# A nanobody against an SDR family oxidoreductase

The target is an SDR family NAD(P)-dependent oxidoreductase from Planctomycetota, and the sequence here may be just one domain of it. The site spans a helix, a loop and neighbouring strands.

Target sequence: MICEDLKGGRVLVTGASSGIGSAAASLFSKQNCYVGVHYFRTPEGAEKTLEQVKKNSDGILLRADVRDEKQVEQMVEQFADKAGGIDILINNAGLYMRA

Starting nanobody, 120 residues: QVQLQESGGGLVQPGGSLRLSCAASGLSSKVLAMSWYRQAPGKERELVATTRGSNQPDQYADSVKGRFTISRDNAKNTVSLQMNSLKPEDTAVYYCNLRSVRGLNLLGYWGQGTQVTVSS

All structures and binding effects described here are inferred by computation, not measured. Numbering is sequential along each chain and follows no antibody scheme.

The target helix displays acidic Glu69, Glu73, Glu77 and Asp81 beside nonpolar Val72, Val76 and Ala80. A loop carrying Gly84 and Ile86 leads into a strand bearing Ile88, Leu89 and Asn91. Of the nanobody's binding loops, CDR1 starts against the helix, CDR2 near its end, and CDR3 across both helix and strand. Each trial edits the best design so far and is compared with it.

## The target's loop and strand

Does the Arg52 to Lys variant retain less affinity than the starting design? Yes, it is predicted to retain less. Both residues rest against target Gly84 and hydrogen-bond to its backbone, but lysine puts its positive charge near target Arg10, which suggests repulsion. Binder Lys30 also loses its packing against target Glu73. Arg52 stays.

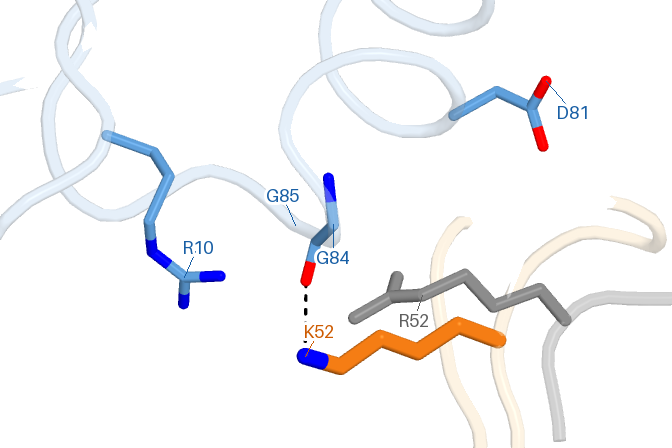
Arg52 to Lys near target Arg10, Asp81 and Gly84, with the old side chain gray, the new one orange and target residues blue. Here and below, any dashes link polar atoms that lie close in one sampled model; the text counts only contacts that most of the models share.

Is binding worse or better with Gly103 to Lys and Asn105 to Arg? Better, by prediction. The backbone hydrogen bond from binder position 103 moves from target Glu73 to Glu69, and binder Val101 also leaves Glu73. Position 105 has no steady contact before or after. Added positive charge may suit the acidic helix, though neither edit can be credited alone. Both are carried forward.

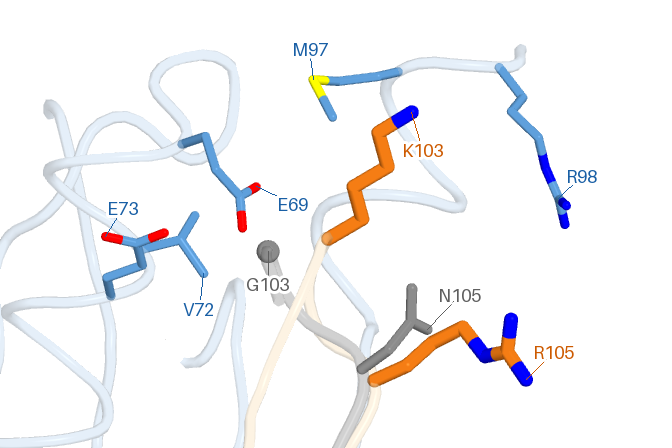
Gly103 to Lys and Asn105 to Arg, with target Glu69, Val72 and Glu73.

Is binding preserved with Arg99 to Tyr, Lys103 to Leu, Leu104 to Phe and Leu106 to Arg? No, predicted binding is greatly reduced, and the variant cannot be placed reliably. Beforehand, binder Arg99 hydrogen-bonds to the backbone of target Ile86. Binder Leu104 lies against target Val66, Val72, Leu89 and Asn91, and binder Leu106 against target Ile86, Ile88 and Leu89. A bulkier ring or a charge could disrupt this largely nonpolar patch. None of the edits is kept.

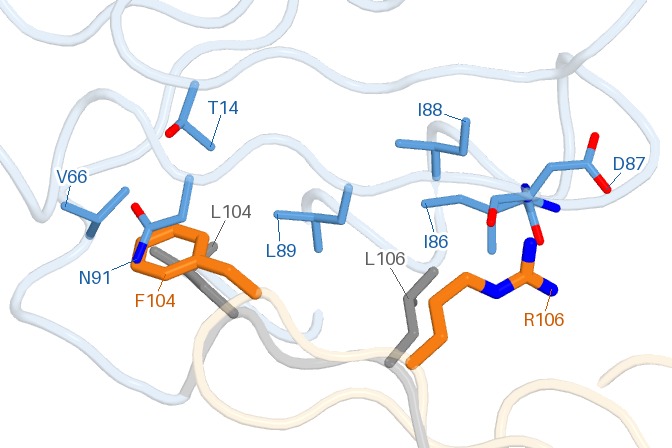
Leu104 to Phe and Leu106 to Arg laid onto the earlier design's pose, near target Val66, Ile86 and Leu89.

## The helix face and the patch beside it

Does the Leu32 to Tyr variant retain less affinity than the best design so far? Yes, its computed affinity is lower. Leucine touches target Val76, while tyrosine also reaches Ala80 and Ile86, and binder Lys30 and Arg52 gain contacts too. These gains do not explain the loss. The edit is set aside.

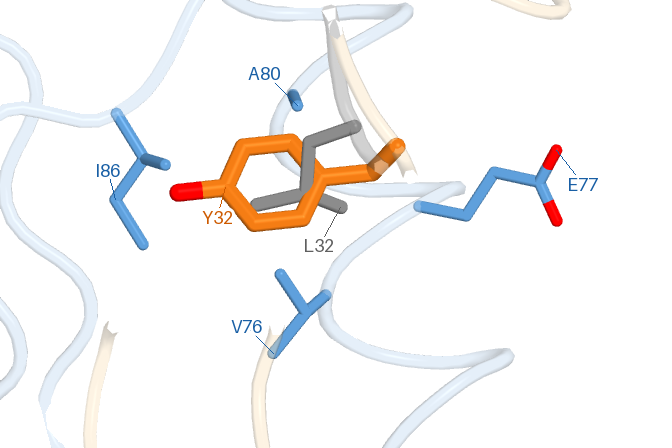
Leu32 to Tyr beside target Val76, Ala80 and Ile86.

Is binding worse or better with Lys30 to Phe, Leu32 to Tyr, Ser100 to Gly and Gly108 to Asn? It is predicted to be better. Phe30 gives up lysine's salt bridge to target Glu77 and lies against both Glu73 and Glu77, whose nonpolar stems can support a ring. Tyr32 again spans target Val76, Ala80 and Ile86, and binder Arg52 gains a salt bridge to target Asp81. Binder positions 100 and 108 make no lasting contact either way. Since Tyr32 alone is a setback, the gain appears to need at least one of its companions. All four are carried forward.

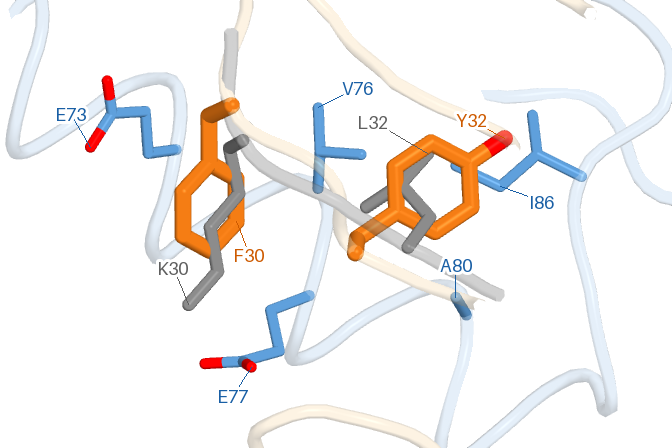
Leu32 to Tyr and Lys30 to Phe, with target Glu73, Val76, Glu77 and Ile86.

Is binding preserved in the Val101 to His variant? No, modelled binding falls sharply. Valine sits against target Val76, whereas the histidine variant has no dependable placement. A larger, more polar ring probably fits this nonpolar contact poorly. Val101 stays.

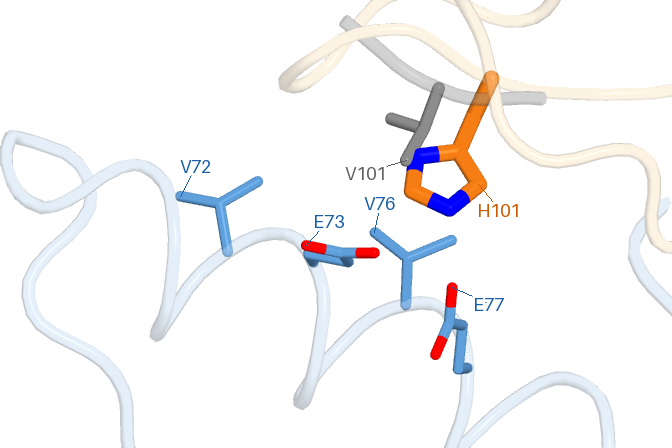
Val101 to His near target Val72, Glu73 and Val76.

Does the variant with Arg99 to Tyr and Leu104 to Ile retain less affinity? Yes, far less is predicted, and its position on the target is uncertain. Binder Arg99 has no steady contact by now, while Leu104 still meets target Val66, Val72, Leu89 and Asn91. Isoleucine branches closer to the backbone and may fit badly there. However, Tyr99 also appears in an earlier large loss, so either edit could be responsible. Both are dropped.

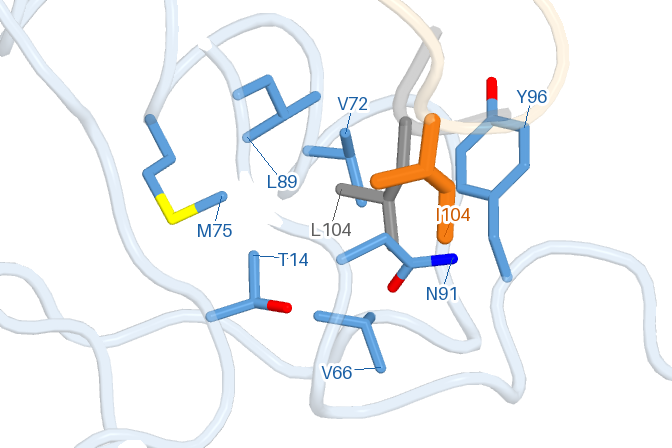
Leu104 to Ile among target Val66, Val72, Leu89 and Asn91.

Is binding worse or better with Phe30 to Arg and Ser54 to Asn? Worse, as computed. Arg30 touches target Glu73 and forms a salt bridge with Glu77, and Asn54 keeps the hydrogen bond to target Asp81. Both positions lose their packing against Glu77, however, which may be worth more than the charge pair. Neither edit is kept.

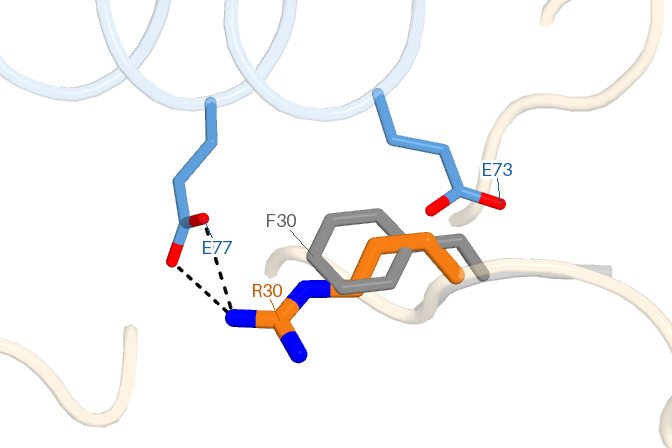
Phe30 to Arg beside target Glu73 and Glu77.

Is binding preserved with Lys103 to Arg and Leu104 to Met? Yes, predicted binding is essentially preserved. Arg103 keeps the positive charge and the backbone hydrogen bond to target Glu69. Flexible, nonpolar methionine keeps leucine's partners and also reaches target Thr14. With no clear gain, Lys103 and Leu104 stay.

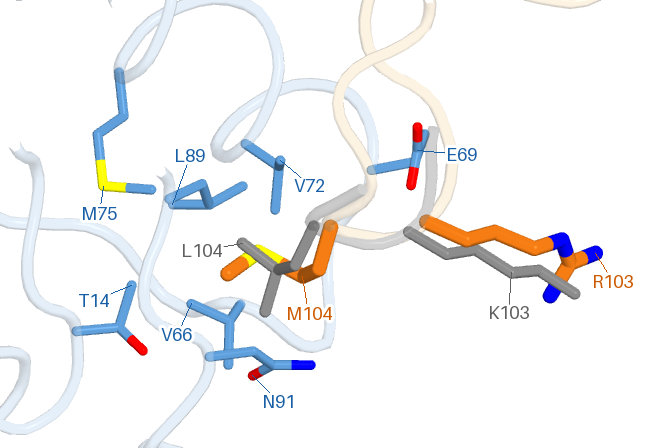
Leu104 to Met and Lys103 to Arg, with target Thr14, Glu69, Val72 and Leu89.

Does the variant with Phe30 to Lys, Tyr32 to Leu, Gln56 to Arg and Lys103 to Gly retain less affinity? Yes, it is expected to retain far less. Lys30 regains its salt bridge to target Glu77, and Arg56 adds a hydrogen bond to the backbone of target Asp81. But Leu32 falls short of target Ala80 and Ile86, and the backbone bond from Gly103 returns to target Glu73. Binder Arg52 also loses its salt bridge, and binder Leu104 its contact with target Val66. These changes plausibly outweigh the new polar contacts, and the edits are discarded.

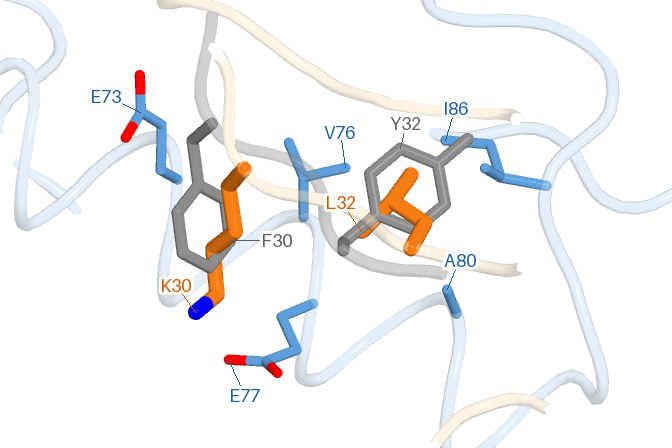
Tyr32 to Leu and Phe30 to Lys near target Glu73, Glu77, Ala80 and Ile86.

## CDR2 and the end of the helix

Is binding worse or better with Gln56 to Gly? Neither; the prediction is about unchanged. Glutamine rests against target Asp81, which glycine only grazes, while binder Arg52 picks up contacts with target Ala80 and Gly84. The glutamine contact seems dispensable or readily offset. Gln56 stays.

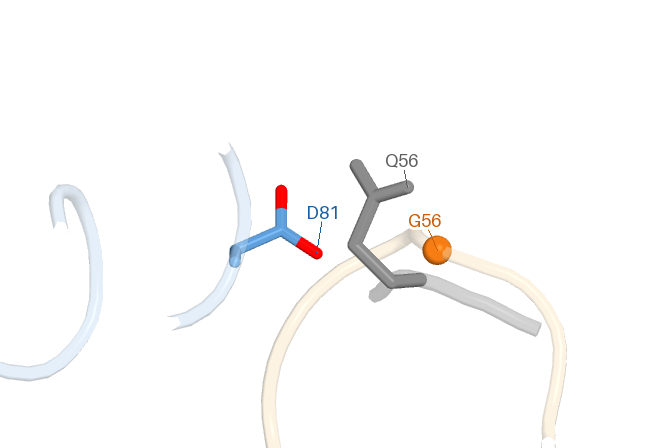
Gln56 to Gly beside target Asp81.

Is binding preserved with Tyr32 to Trp, Arg52 to Trp, Gly53 to Leu and Ser54 to Val? No, computed binding is much reduced, with no trustworthy arrangement of the complex. The new side chains cannot supply the salt bridge and hydrogen bond that binder Arg52 and Ser54 make to target Asp81, and their bulk may crowd the helix. None is kept.

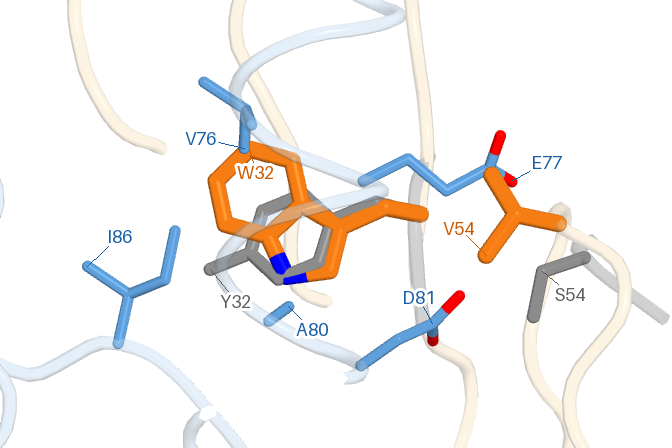
Tyr32 to Trp and Ser54 to Val laid onto the earlier design's pose, near target Val76, Glu77 and Asp81.

Does the Gly53 to Ser variant retain less affinity than the best design so far? No, it is predicted to hold more. Glycine only brushes target Glu77, whereas serine hydrogen-bonds to it. A small hydroxyl suits a carboxylate, and with no other edit present, this bond is the likely reason. Ser53 is carried forward.

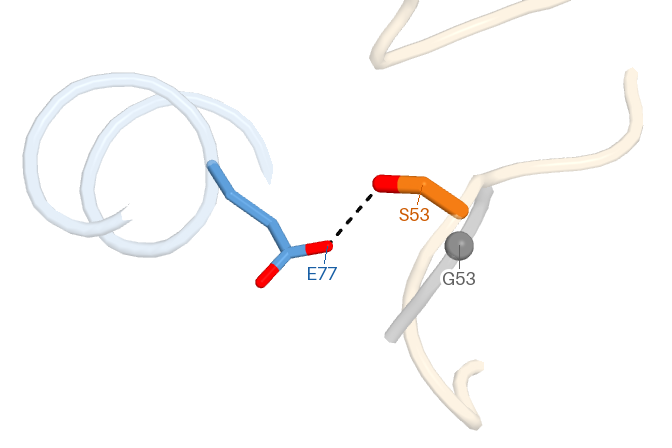
Gly53 to Ser beside target Glu77.

## Across helix and strand

Is binding worse or better with Phe30 to Ile, Ser54 to Glu, Arg102 to Ser and Leu106 to Ile? Far worse by prediction, and the new contacts cannot be assigned. Glu54 brings negative charge where serine bonds to target Glu77 and Asp81, so repulsion is plausible. Losing binder Arg102 removes a positive charge near target Glu69, and the isoleucines may alter packing on helix and strand. All four edits are dropped.

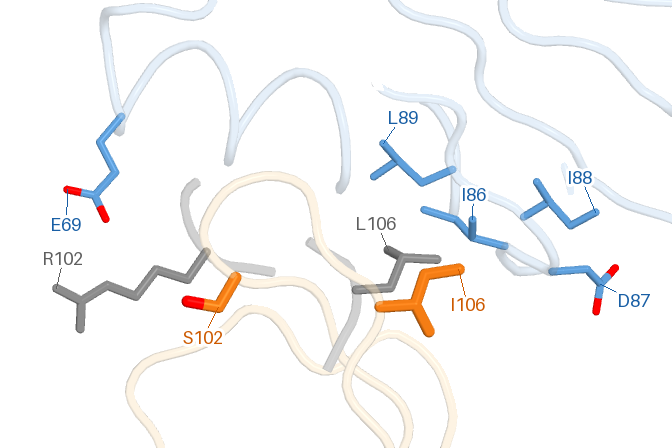
Leu106 to Ile and Arg102 to Ser, with target Glu69, Ile86, Ile88 and Leu89.

Is binding preserved with Phe30 to Met, Tyr32 to His, Arg102 to Leu and Leu104 to Asn? No, it is predicted to drop steeply, and no convincing placement emerges. Polar asparagine may be a poor partner for target Val66, Val72 and Leu89, which leucine covers. Both CDR1 rings on the helix change too, so the cause is unresolved. The edits are discarded.

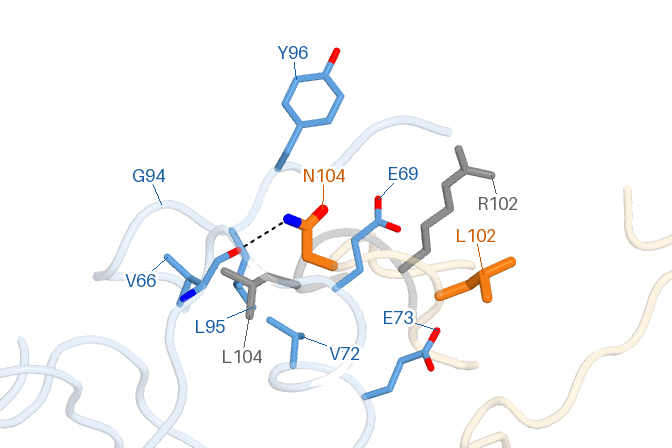
Leu104 to Asn and Arg102 to Leu near target Val66, Glu69 and Val72.

Does the variant with Phe30 to Val, Tyr32 to Phe, Ser53 to Ala and Ser54 to Thr retain less affinity? Yes, far less in the model. Phe32 keeps tyrosine's contacts and adds target Glu77, and Thr54 still bonds to target Asp81. But binder positions 30 and 54 stop packing against Glu77, and positions 53 and 54 lose their hydrogen bonds to it. A looser hold on this glutamate is a likely cause. None of the edits is kept.

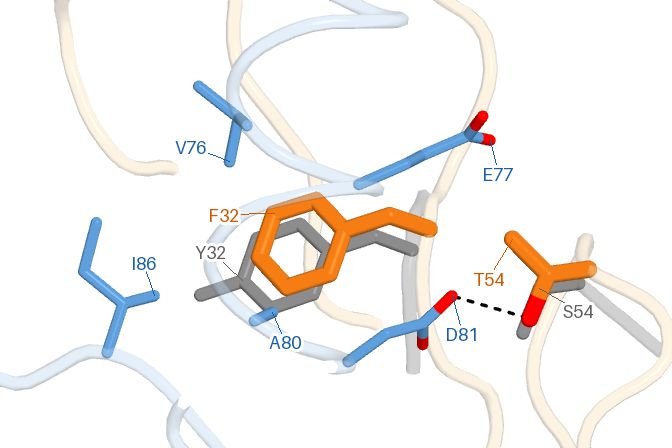
Tyr32 to Phe and Ser54 to Thr, with target Val76, Glu77 and Asp81.

Is binding worse or better with Tyr32 to Gln, Ser53 to Asp, Arg102 to Val and Leu104 to Pro? Predicted binding is much worse, leaving the geometry uncertain. Asp53 puts an acid where serine bonds to target Glu77. Gln32 removes the ring from target Val76, Ala80 and Ile86, and proline may reshape CDR3 while giving up leucine's reach. Any of these could contribute, and all four edits are dropped.

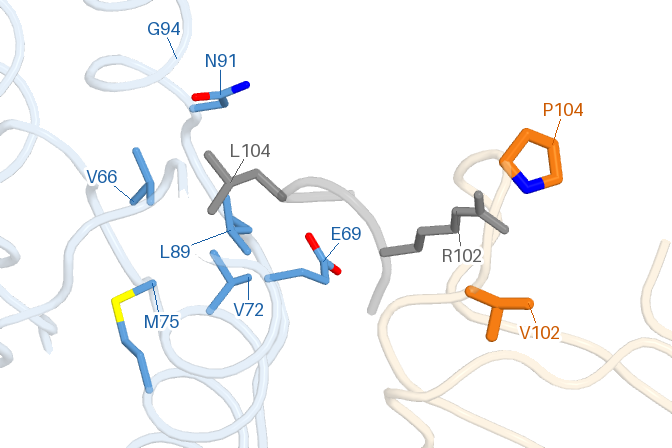
Leu104 to Pro and Arg102 to Val laid onto the earlier design's pose, near target Glu69, Val72 and Leu89.

Is binding preserved with Tyr32 to Ala, Arg52 to Gly, Val101 to Asn and Leu106 to Glu? No, it is expected to be far weaker, and the variant has no reliable position. Ala32 and Gly52 remove the ring on the helix and the salt bridge to target Asp81. Asn101 and Glu106 put polar groups where nonpolar ones meet target Val76, Ile86, Ile88 and Leu89. The damage is probably spread over several contacts, and nothing is carried forward.

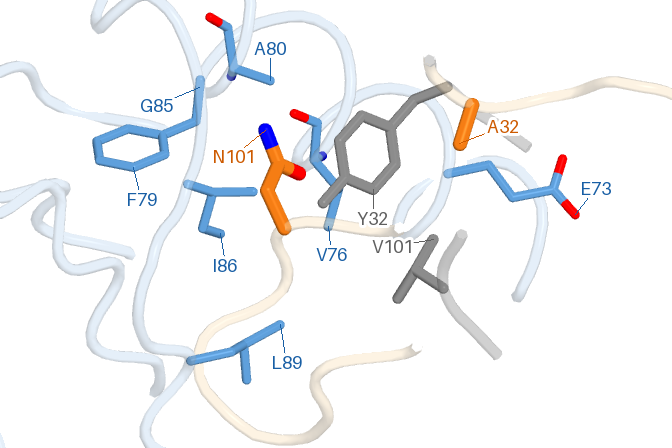
Val101 to Asn and Tyr32 to Ala laid onto the earlier design's pose, near target Val76, Ala80 and Ile86.

## The whole interface

The best design overall carries Lys30 to Phe, Leu32 to Tyr, Gly53 to Ser, Ser100 to Gly, Gly103 to Lys, Asn105 to Arg and Gly108 to Asn. It is predicted to bind far better than the start, and its interface is modelled with confidence.

Final sequence: QVQLQESGGGLVQPGGSLRLSCAASGLSSFVYAMSWYRQAPGKERELVATTRSSNQPDQYADSVKGRFTISRDNAKNTVSLQMNSLKPEDTAVYYCNLRGVRKLRLLNYWGQGTQVTVSS

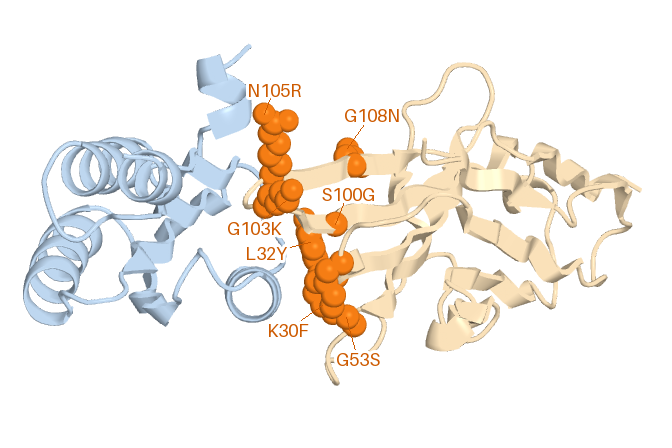
The final complex, with the target pale blue, the binder pale orange and side chains that differ from the start as orange spheres.

The predictions favor a binder that covers the target's nonpolar surface and hydrogen-bonds to the acids beside it. In CDR3, that means compact Val101 on target Val76, leucine or methionine at 104 against target Val66, Val72 and Leu89, and Leu106 along the strand. Positive residues at binder positions 103 and 105 are favored as a pair. In CDR1, Phe30 and Tyr32 are favored on the helix in the company of Gly100 and Asn108 in CDR3. In CDR2, Arg52 and the small hydroxyls of Ser53 and Ser54 suit target Glu77 and Asp81, while binder position 56 matters little.

The predictions disfavor lysine at binder position 52, histidine at 101, and tyrosine at 32 introduced alone. Less certainly, because the edits come in groups, they argue against acidic or bulky nonpolar residues at 53 and 54, polar or charged residues at 104 and 106, and even isoleucine in place of those two leucines.